# A helical minibinder against a heme NO-binding domain

The starting design is a 64-residue minibinder of three helices and a tail, seated against a heme NO-binding domain-containing protein from Natrialbaceae.

Target sequence: MHGIIHKTLKEYVIAKTDEETWGAIVDQADIEPTLYLPVSSYDDAEVEAILKTLSSMAVQKRRQIERDLGRALAPELLSTFSAHVRGDGDLFEVLERLESIVESVDTTTNANALPTVSGTRESADCVRVTYCTHRERCYCGLAQGILEGMANVFETEATVIETACVADGDETCAFRVEQD

Starting binder: SSFEELIELAKKIIKALRNGDEEEFEKNKKKFDEAAKKVDPKDVIAVIIALILYIVFPSSSSHQ

This is the structural model for those sequences.
Amino acid sequence: MHGIIHKTLKEYVIAKTDEETWGAIVDQADIEPTLYLPVSSYDDAEVEAILKTLSSMAVQKRRQIERDLGRALAPELLSTFSAHVRGDGDLFEVLERLESIVESVDTTTNANALPTVSGTRESADCVRVTYCTHRERCYCGLAQGILEGMANVFETEATVIETACVADGDETCAFRVEQD
Amino acid sequence: SSFEELIELAKKIIKALRNGDEEEFEKNKKKFDEAAKKVDPKDVIAVIIALILYIVFPSSSSHQ
């Protein structure tokens, strides 16, 4: 994972608790303290260790921590790439475009760089989103949180309902995004 | 087109992230921000979501 994930997770923990709690997590997870550079790649094991340690501290379930992280990441990453992005568009129309756009940016012949994603309109007020990773641990909670954060950016009152999860033995993570 | 330019910049950003090339990342991010002003906001957001998916869920290089 890239260091922006680690940086955002650190900021999330400090904001919800304090720097001493972050220090305890680093110590308990047995990871080296580091300055997380957003563009640098870090071992997924560091994020896993932090999430396991947070979960073991019995404050929140791992799924909820992932979901909260995704909700924080969405606006942060949007603001990173464009300060002029405003959610006056249709969230559901954006979700329908994802598959083709992801395919358009994933042009490397030997890279499995991007997960498979789809957005299928089921009704005027509902889109089904699927997210599929190849053989690796799926962060369904994180994906759900990112969808919820996108809804907030669009100022859309929408409910994200998980309908499938790889952690439950399903083939993909799947969500129904419904306007309230 | 401005949308095609945005897609090409997104590819360069992904390449910079894959290579850990901070200079290319920052250069193309600045160009992306400028190009985005000329594109429909919902298309900009969809391209940014693709970048988010790459950042959050990059492919593993250690397995076939």
């Amino acid at each position: 994972m890239h260091g922006i994930i680690h940086k955002t997770l650190k900021e999330y923990v400090i904001a919800k608790t304090d720097e001493e709690t972050w220090g305890a997590i680093v110590d308990q997870a047995d990871i080296e303290p580091t300055l997380y550079l957003p563009v640098s790649s870090y071992d997924d094991a560091e994020v896993e260790a932090i999430l396991k340690t947070l979960s073991s501290m019995a404050v929140q379930k791992r799924r909820q921590i992932e979901r909260d992280l995704g909700r924080a990441l969405a606006p942060e990453l949007l603001s990173t790439f464009s300060a002029h992005v405003r959610g006056d568009g249709d969230l559901f129309e954006v979700l329908e475009r994802l598959e083709s756009i992801v395919e358009s940016v994933d042009t490397t012949t030997n890279a499995n760089a991007l997960p498979t994603v789809s957005g299928t309109r089921e009704s005027a007020d509902c889109v089904r989103v699927t997210y599929c990773t190849h053989r690796e641990r799926c962060y369904c909670g994180l994906a759900q949180g990112i969808l919820e954060g996108m809804a907030n950016v669009f100022e859309t009152e929408a409910t994200v309902i998980e309908t499938a999860c790889v952690a439950d033995g399903d083939e993909t993570c799947a969500f129904r995004v419904e306007q309230d | 087109s401005s949308f095609e330019e945005l897609i090409e910049l997104a590819k360069k950003i992904i390449k910079a992230l894959r290579n850990g090339d901070e200079e290319e990342f920052e250069k193309n991010k600045k160009k992306f921000d400028e190009a985005a002003k000329k594109v429909d906001p919902k298309d900009v957001i969809a391209v940014i979501i693709a970048l988010i998916l790459y950042i959050v869920f990059p492919s593993s290089s250690s397995h076939q």

Binder helix 3 lies along a hydrophobic surface that includes target Leu77, Leu98, Ile101 and Ile146. Helix 1 rests on target Val105, all three helices meet target Phe81, and the tail hydrogen-bonds to target Ala113. Every structure and binding outcome here comes from prediction rather than measurement. Each candidate is made from the best design so far, called the reference, and compared with it.

## Helix 1 and the tail

The first candidate combines K11F and Q64I. Binder Lys11 rests on target Val105, while binder Gln64 has no steady partner. The pair leaves a weaker predicted binder. Neither new side chain holds a contact and the pose shifts, perhaps because position 11 loses its foothold.

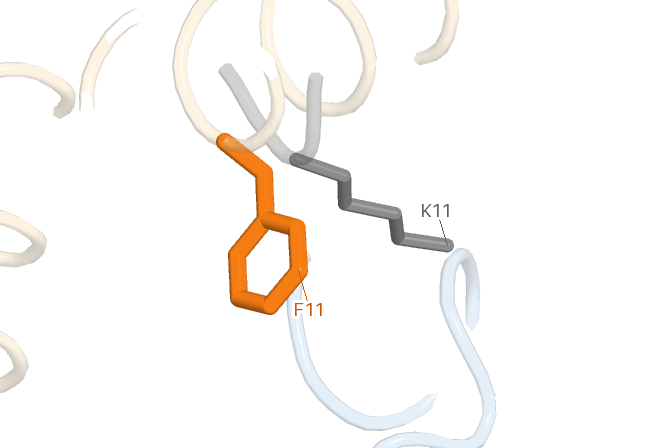
K11F, with the old binder overlaid on the new pose, the old side chain gray and the new orange; target residues, blue elsewhere, are too distant to appear. Dashes in these pictures mark polar contacts in a single prediction; the discussion ignores those that don't recur across predictions.

Next come I14F, L17Q, R18N and S60A. Binder Ile14 touches target Val105 and binder Leu17 meets target His2 and Val39; the other two make glancing contacts. Our model suggests that the set hinders recognition. In a shifted pose, binder Phe14 meets target Phe81, and helix 2 leaves target Val39. Losing the hydrophobic leucine may loosen this edge.

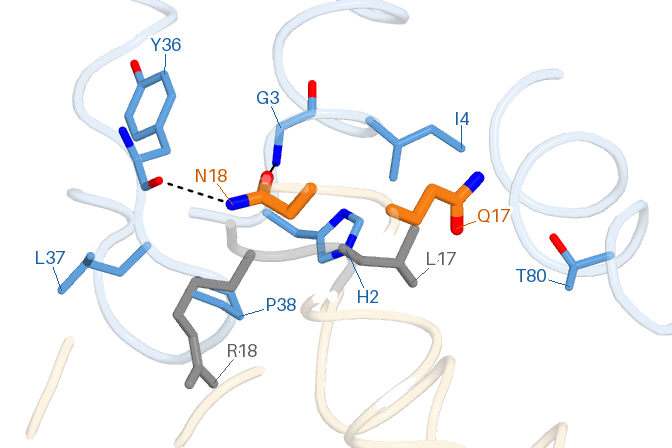
R18N and L17Q with target His2, Tyr36, Leu37 and Thr80, the old binder overlaid on the new pose.

## Helices 2 and 3

F32I, D43E, L51Y and F57L alter two contacts with target Phe81, a salt bridge to target Arg97, and a ring lying among target Pro115, Tyr131 and Leu142. These replacements push predicted binding sharply downward. No reliable pose emerges, so the loss of two phenylalanine contacts is only a possible cause.

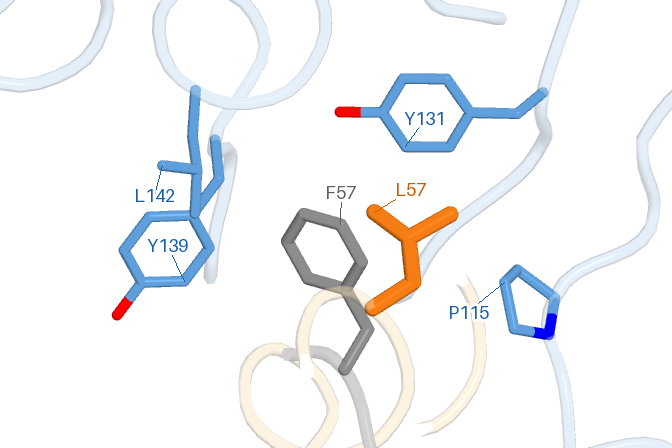
F57L beside target Pro115, Tyr131, Tyr139 and Leu142.

K29R and D33N change a lysine bonded to the backbone of target Thr80 and an aspartate that grazes the same stretch. Their computed effect is to leave binding about as it is, and the reference stays. Binder Arg29 preserves the bond, as suits a conservative exchange, while binder Asn33 hydrogen-bonds to target Ser82 and His84 without evident benefit.

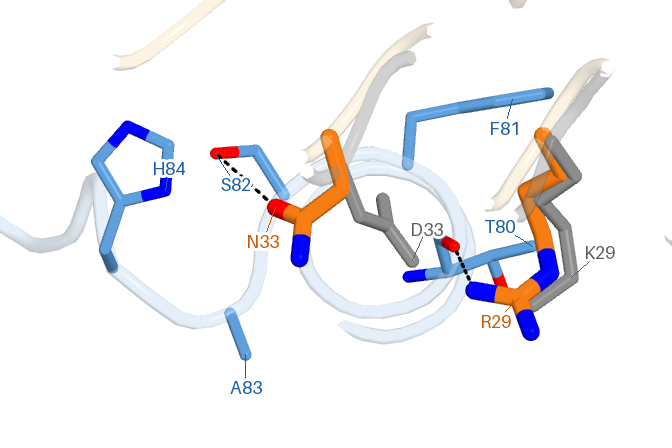
K29R and D33N beside target Thr80, Phe81, Ser82 and His84.

Another candidate carries F32Q, A46L, V47F and F57L. Binder Phe32 covers target Phe81, binder Ala46 and Val47 meet target Ile101, and binder Phe57 lies against target Tyr131. Predicted binding after these replacements: greatly reduced. The binder cannot be placed with confidence, possibly because helix 3 becomes crowded while two aromatic contacts disappear.

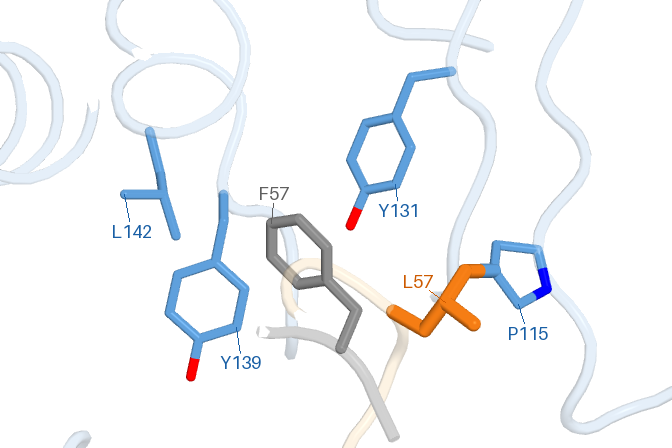
F57L among target Pro115, Tyr131, Tyr139 and Leu142.

## The target segment from Ser104 to Pro115

K11R and S59K replace the lysine on target Val105 and a serine bonded to the backbones of target Asn112 and Ala113. The pair yields a stronger predicted binder and becomes the reference. Binder Arg11 keeps target Val105, reaches target Thr107 and hydrogen-bonds to the backbone of target Ser104. Binder Lys59 retains the bond to target Ala113 and extends over target Leu114 and His134. Longer reach plausibly helps at either position.

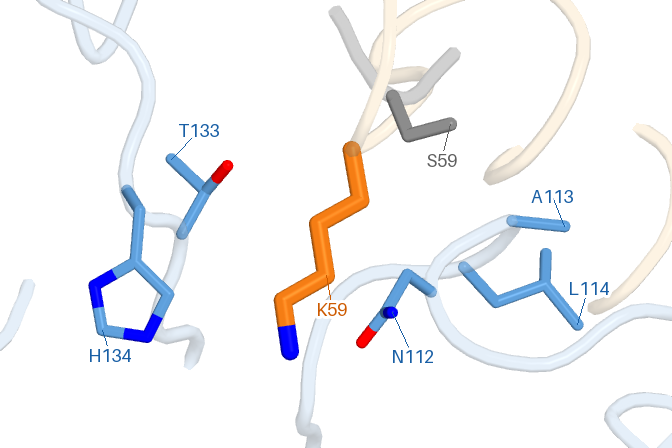
S59K beside target Asn112, Ala113, Leu114 and His134.

A10F, I13Q, D33N and K59L affect residues that touch target Val105, Phe81, His84 (lightly) and Ala113, respectively. Our model suggests that they severely hinder recognition. With no dependable pose to inspect, crowding at position 10 and a polar group against target Phe81 remain conjectures.

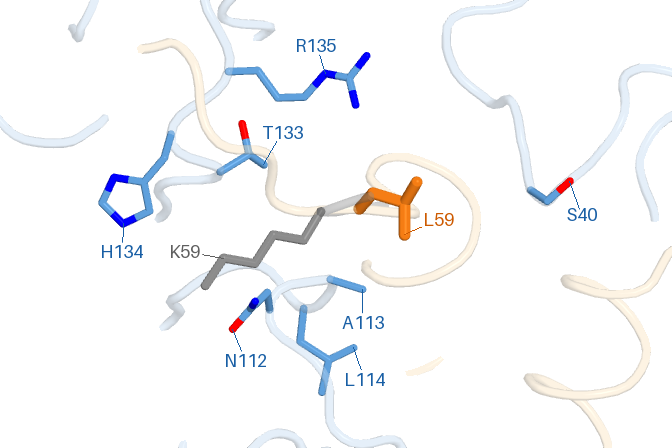
K59L with target Asn112, Ala113, Leu114 and His134.

R11I, I45N, A46V and I52V change the new arginine and three helix 3 residues, which cover target Val85, Phe154, Ile101, Leu77 and Ile146. Basically, they push modelled binding downward. Binder Ile11 moves to target Thr108 and Thr109, binder Asn45 loses target Val85, and binder Val52 loses target Ile146. These losses, with helix 1 leaving target Val105, seem to outweigh the added contacts of binder Val46.

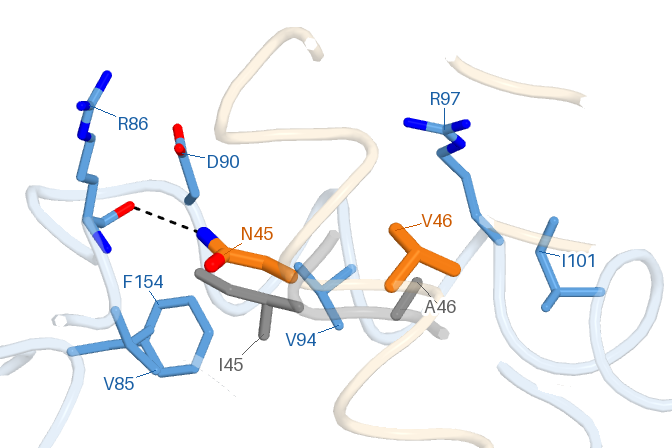
I45N and A46V with target Val85, Val94, Arg97, Ile101 and Phe154.

R11L and G20W replace the arginine bonded to target Ser104 and a glycine that brushes target Val39. What they do to predicted binding is weaken it greatly. The pose shifts: binder Trp20 settles against target His2, Tyr36 and Pro38, while binder Leu11 only skims target Val105. Leucine cannot supply arginine's side-chain hydrogen bond, and the bulky tryptophan may displace helix 1.

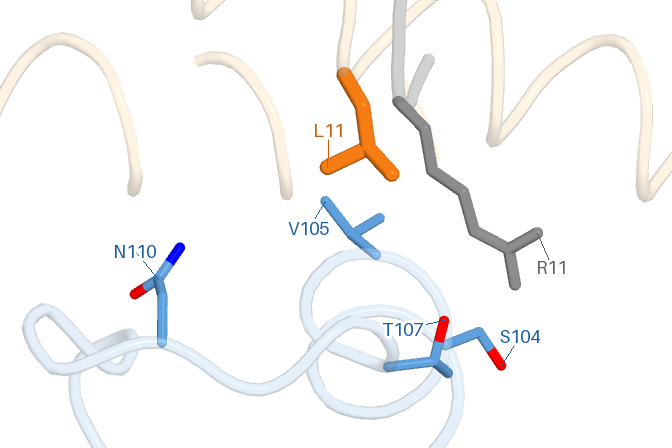
R11L near target Ser104, Val105, Thr107 and Asn110.

The next candidate combines K15R, G20E, L53A and P58G. Binder Lys15 and Gly20 contribute little contact, binder Leu53 meets target Pro115 and Val117, and binder Pro58 lies against target Arg135. Predicted binding afterward: greatly improved, and all four enter the reference. Binder Glu20 hydrogen-bonds to the backbone of target Ser41 and binder Ala53 keeps target Pro115, while binder Arg15 and Gly58 touch only lightly. Smaller residues may let the binder settle differently, since its Ile14 now reaches target Leu114, but no single replacement can be credited.

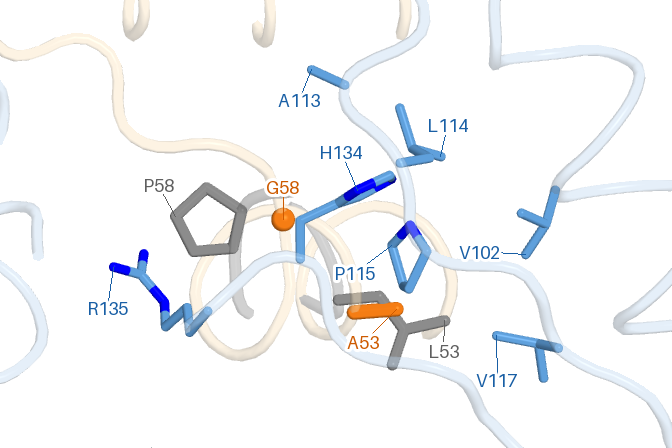
L53A and P58G with target Pro115, Val117, His134 and Arg135.

## Helix 3 and its flanks

I45M and S61H change the isoleucine on target Val85 and Phe154 and a serine grazing target His2 and Ser41. They leave the binder weaker in the model. Binder Met45 trades target Val85 for target Leu78 and Val94, and binder His61 finds no steady partner. Branched isoleucine may fit this site better than flexible methionine.

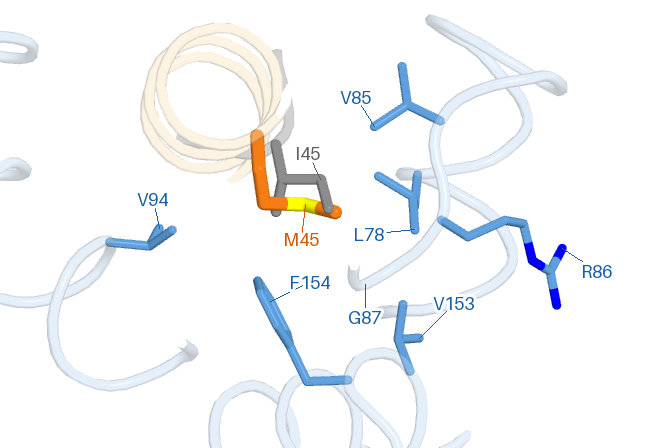
I45M among target Leu78, Val85, Val94 and Phe154.

S60P and S61H replace two tail serines with little target contact. Our model suggests that recognition is essentially unaffected, so neither is kept. Binder Pro60 meets target His134 and Arg135, and binder His61 meets target Ser41, contacts perhaps too peripheral to matter. This also points toward I45M as the previous candidate's liability.

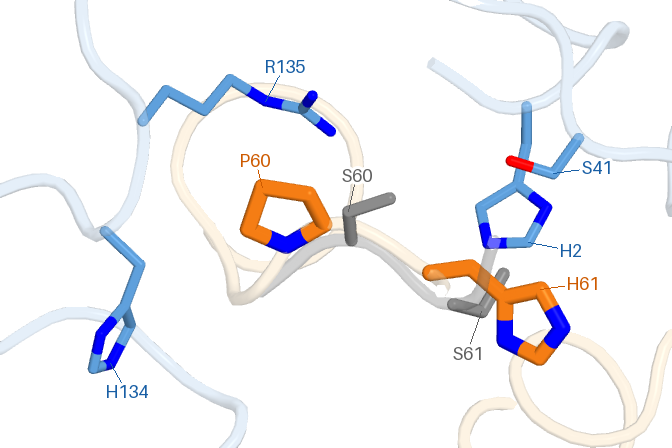
S60P and S61H with target His2, Ser41, His134 and Arg135.

F3M, F32Y, A46L and Y54F follow. The two binder phenylalanines rest on target Ile101 and Phe81, binder Ala46 skims target Val94, and binder Tyr54 hydrogen-bonds to target His2. The set pushes expected binding far downward. Binder Tyr32 keeps its partner, but binder Met3 nearly loses contact, binder Phe54 forfeits the hydrogen bond, and binder Leu46 presses on target Val94, Arg97 and Ile101. The missing hydroxyl and added bulk may both contribute.

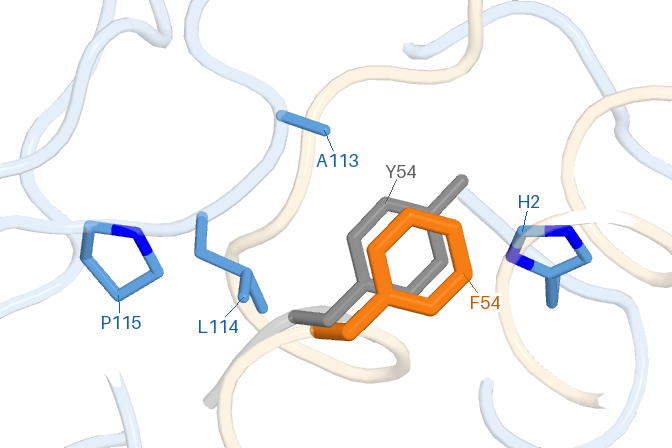
Y54F beside target His2, Ala113, Leu114 and Pro115.

D21S, K29R, D40S and I49L alter two largely unengaged loop aspartates, the lysine on target Thr80 and Phe81, and the isoleucine on target Leu98 and Met150. Their predicted effect is to leave binding much as it is, and the reference stands. Binder Arg29 and Leu49 keep the same partners, probably because charge and hydrophobic size, respectively, are conserved.

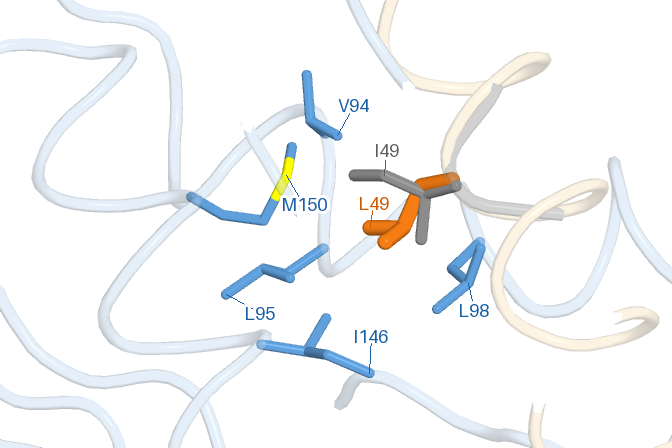
I49L among target Val94, Leu98, Ile146 and Met150.

E22Q, A46I, A50L and V56E involve residues touching target Val39, Ile101 (lightly), Val102 and Leu142, respectively. Computed binding after the change: greatly reduced. No trustworthy pose results. A carboxylate facing hydrophobic residues is likely to be costly, as is enlarging both alanines.

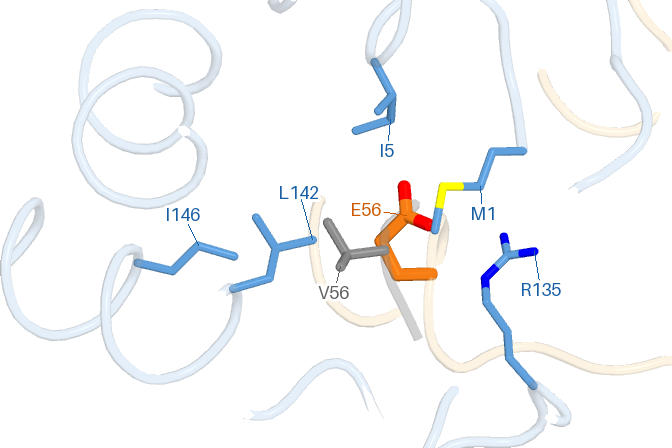
V56E, overlaid on the reference pose, with target Ile5, Arg135, Leu142 and Ile146.

Consider R18Q, D33I, I45M and A53L. Binder Arg18 lies on target Asn110 and Ala113, binder Asp33 hydrogen-bonds to target Ala83 and His84, and the other two touch target Val85 and Pro115. The result is a weaker predicted binder. Binder Gln18 makes only faint contact, binder Ile33 cannot form the side-chain bonds, and binder Met45 again leaves target Val85. Binder Leu53 regains target Val117, apparently without offsetting these losses.

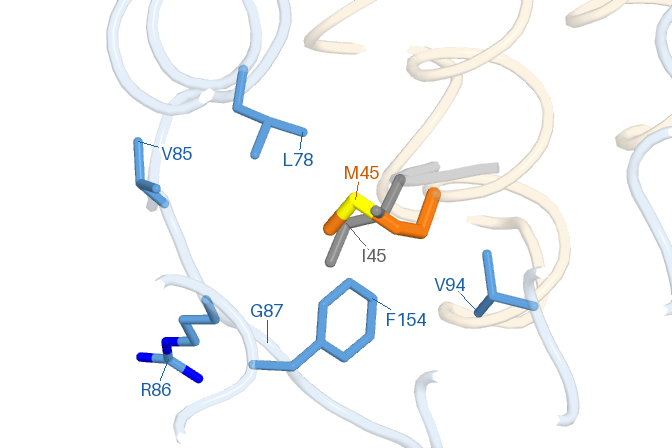
I45M with target Leu78, Val85, Val94 and Phe154.

R15M, A16G, E22D and F32T replace two lightly engaged helix 1 residues, the glutamate on target Val39 and the ring on target Phe81. Our model suggests that they strongly hinder recognition. It finds no convincing pose; glycine may destabilize the helix, and threonine is probably too small to stand in for the ring.

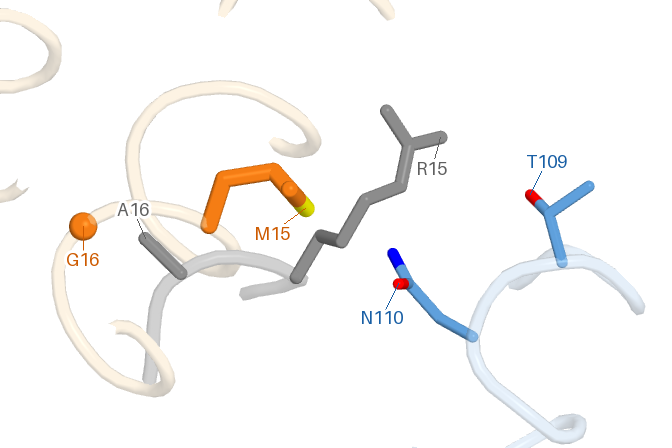
R15M and A16G, overlaid on the reference pose, near target Thr109 and Asn110.

## The interface as a whole

The best design carries K11R, K15R, G20E, L53A, P58G and S59K. Its interface is modelled with confidence, and it is predicted to bind far better than the start.

Final binder: SSFEELIELARKIIRALRNEDEEEFEKNKKKFDEAAKKVDPKDVIAVIIALIAYIVFGKSSSHQ

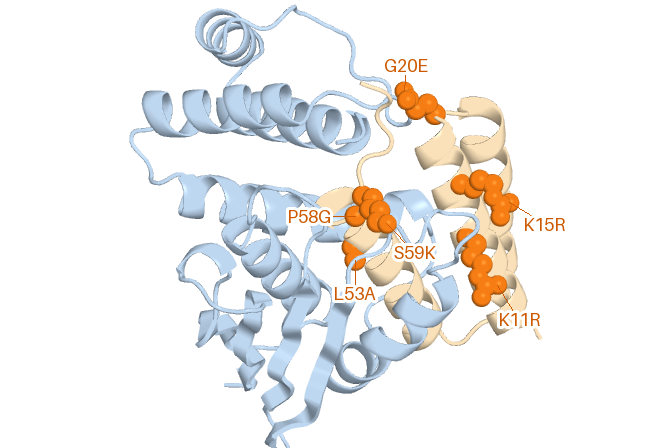
The final complex, with the target pale blue, the binder pale orange and side chains that differ from the start as orange spheres.

The predictions favor a hydrophobic helix 3 with carefully sized side chains: isoleucine at binder position 45, isoleucine or leucine at 49, alanines at 46, 50 and 53, and valine at 56. They also favor aromatic residues, with binder Phe32 on target Phe81, binder Tyr54 bonded to target His2, and binder Phe57 against target Pro115 and Tyr131. Around this core, binder Arg11, Glu20, Asp33 and Lys59 supply hydrogen bonds to the target backbone.

The predictions disfavor designs with a hydrophobic residue at binder position 11, extra bulk at 46, a negative charge at 56, or no ring at 32 or 57. Because every candidate combines replacements, each of these single-position preferences remains an inference.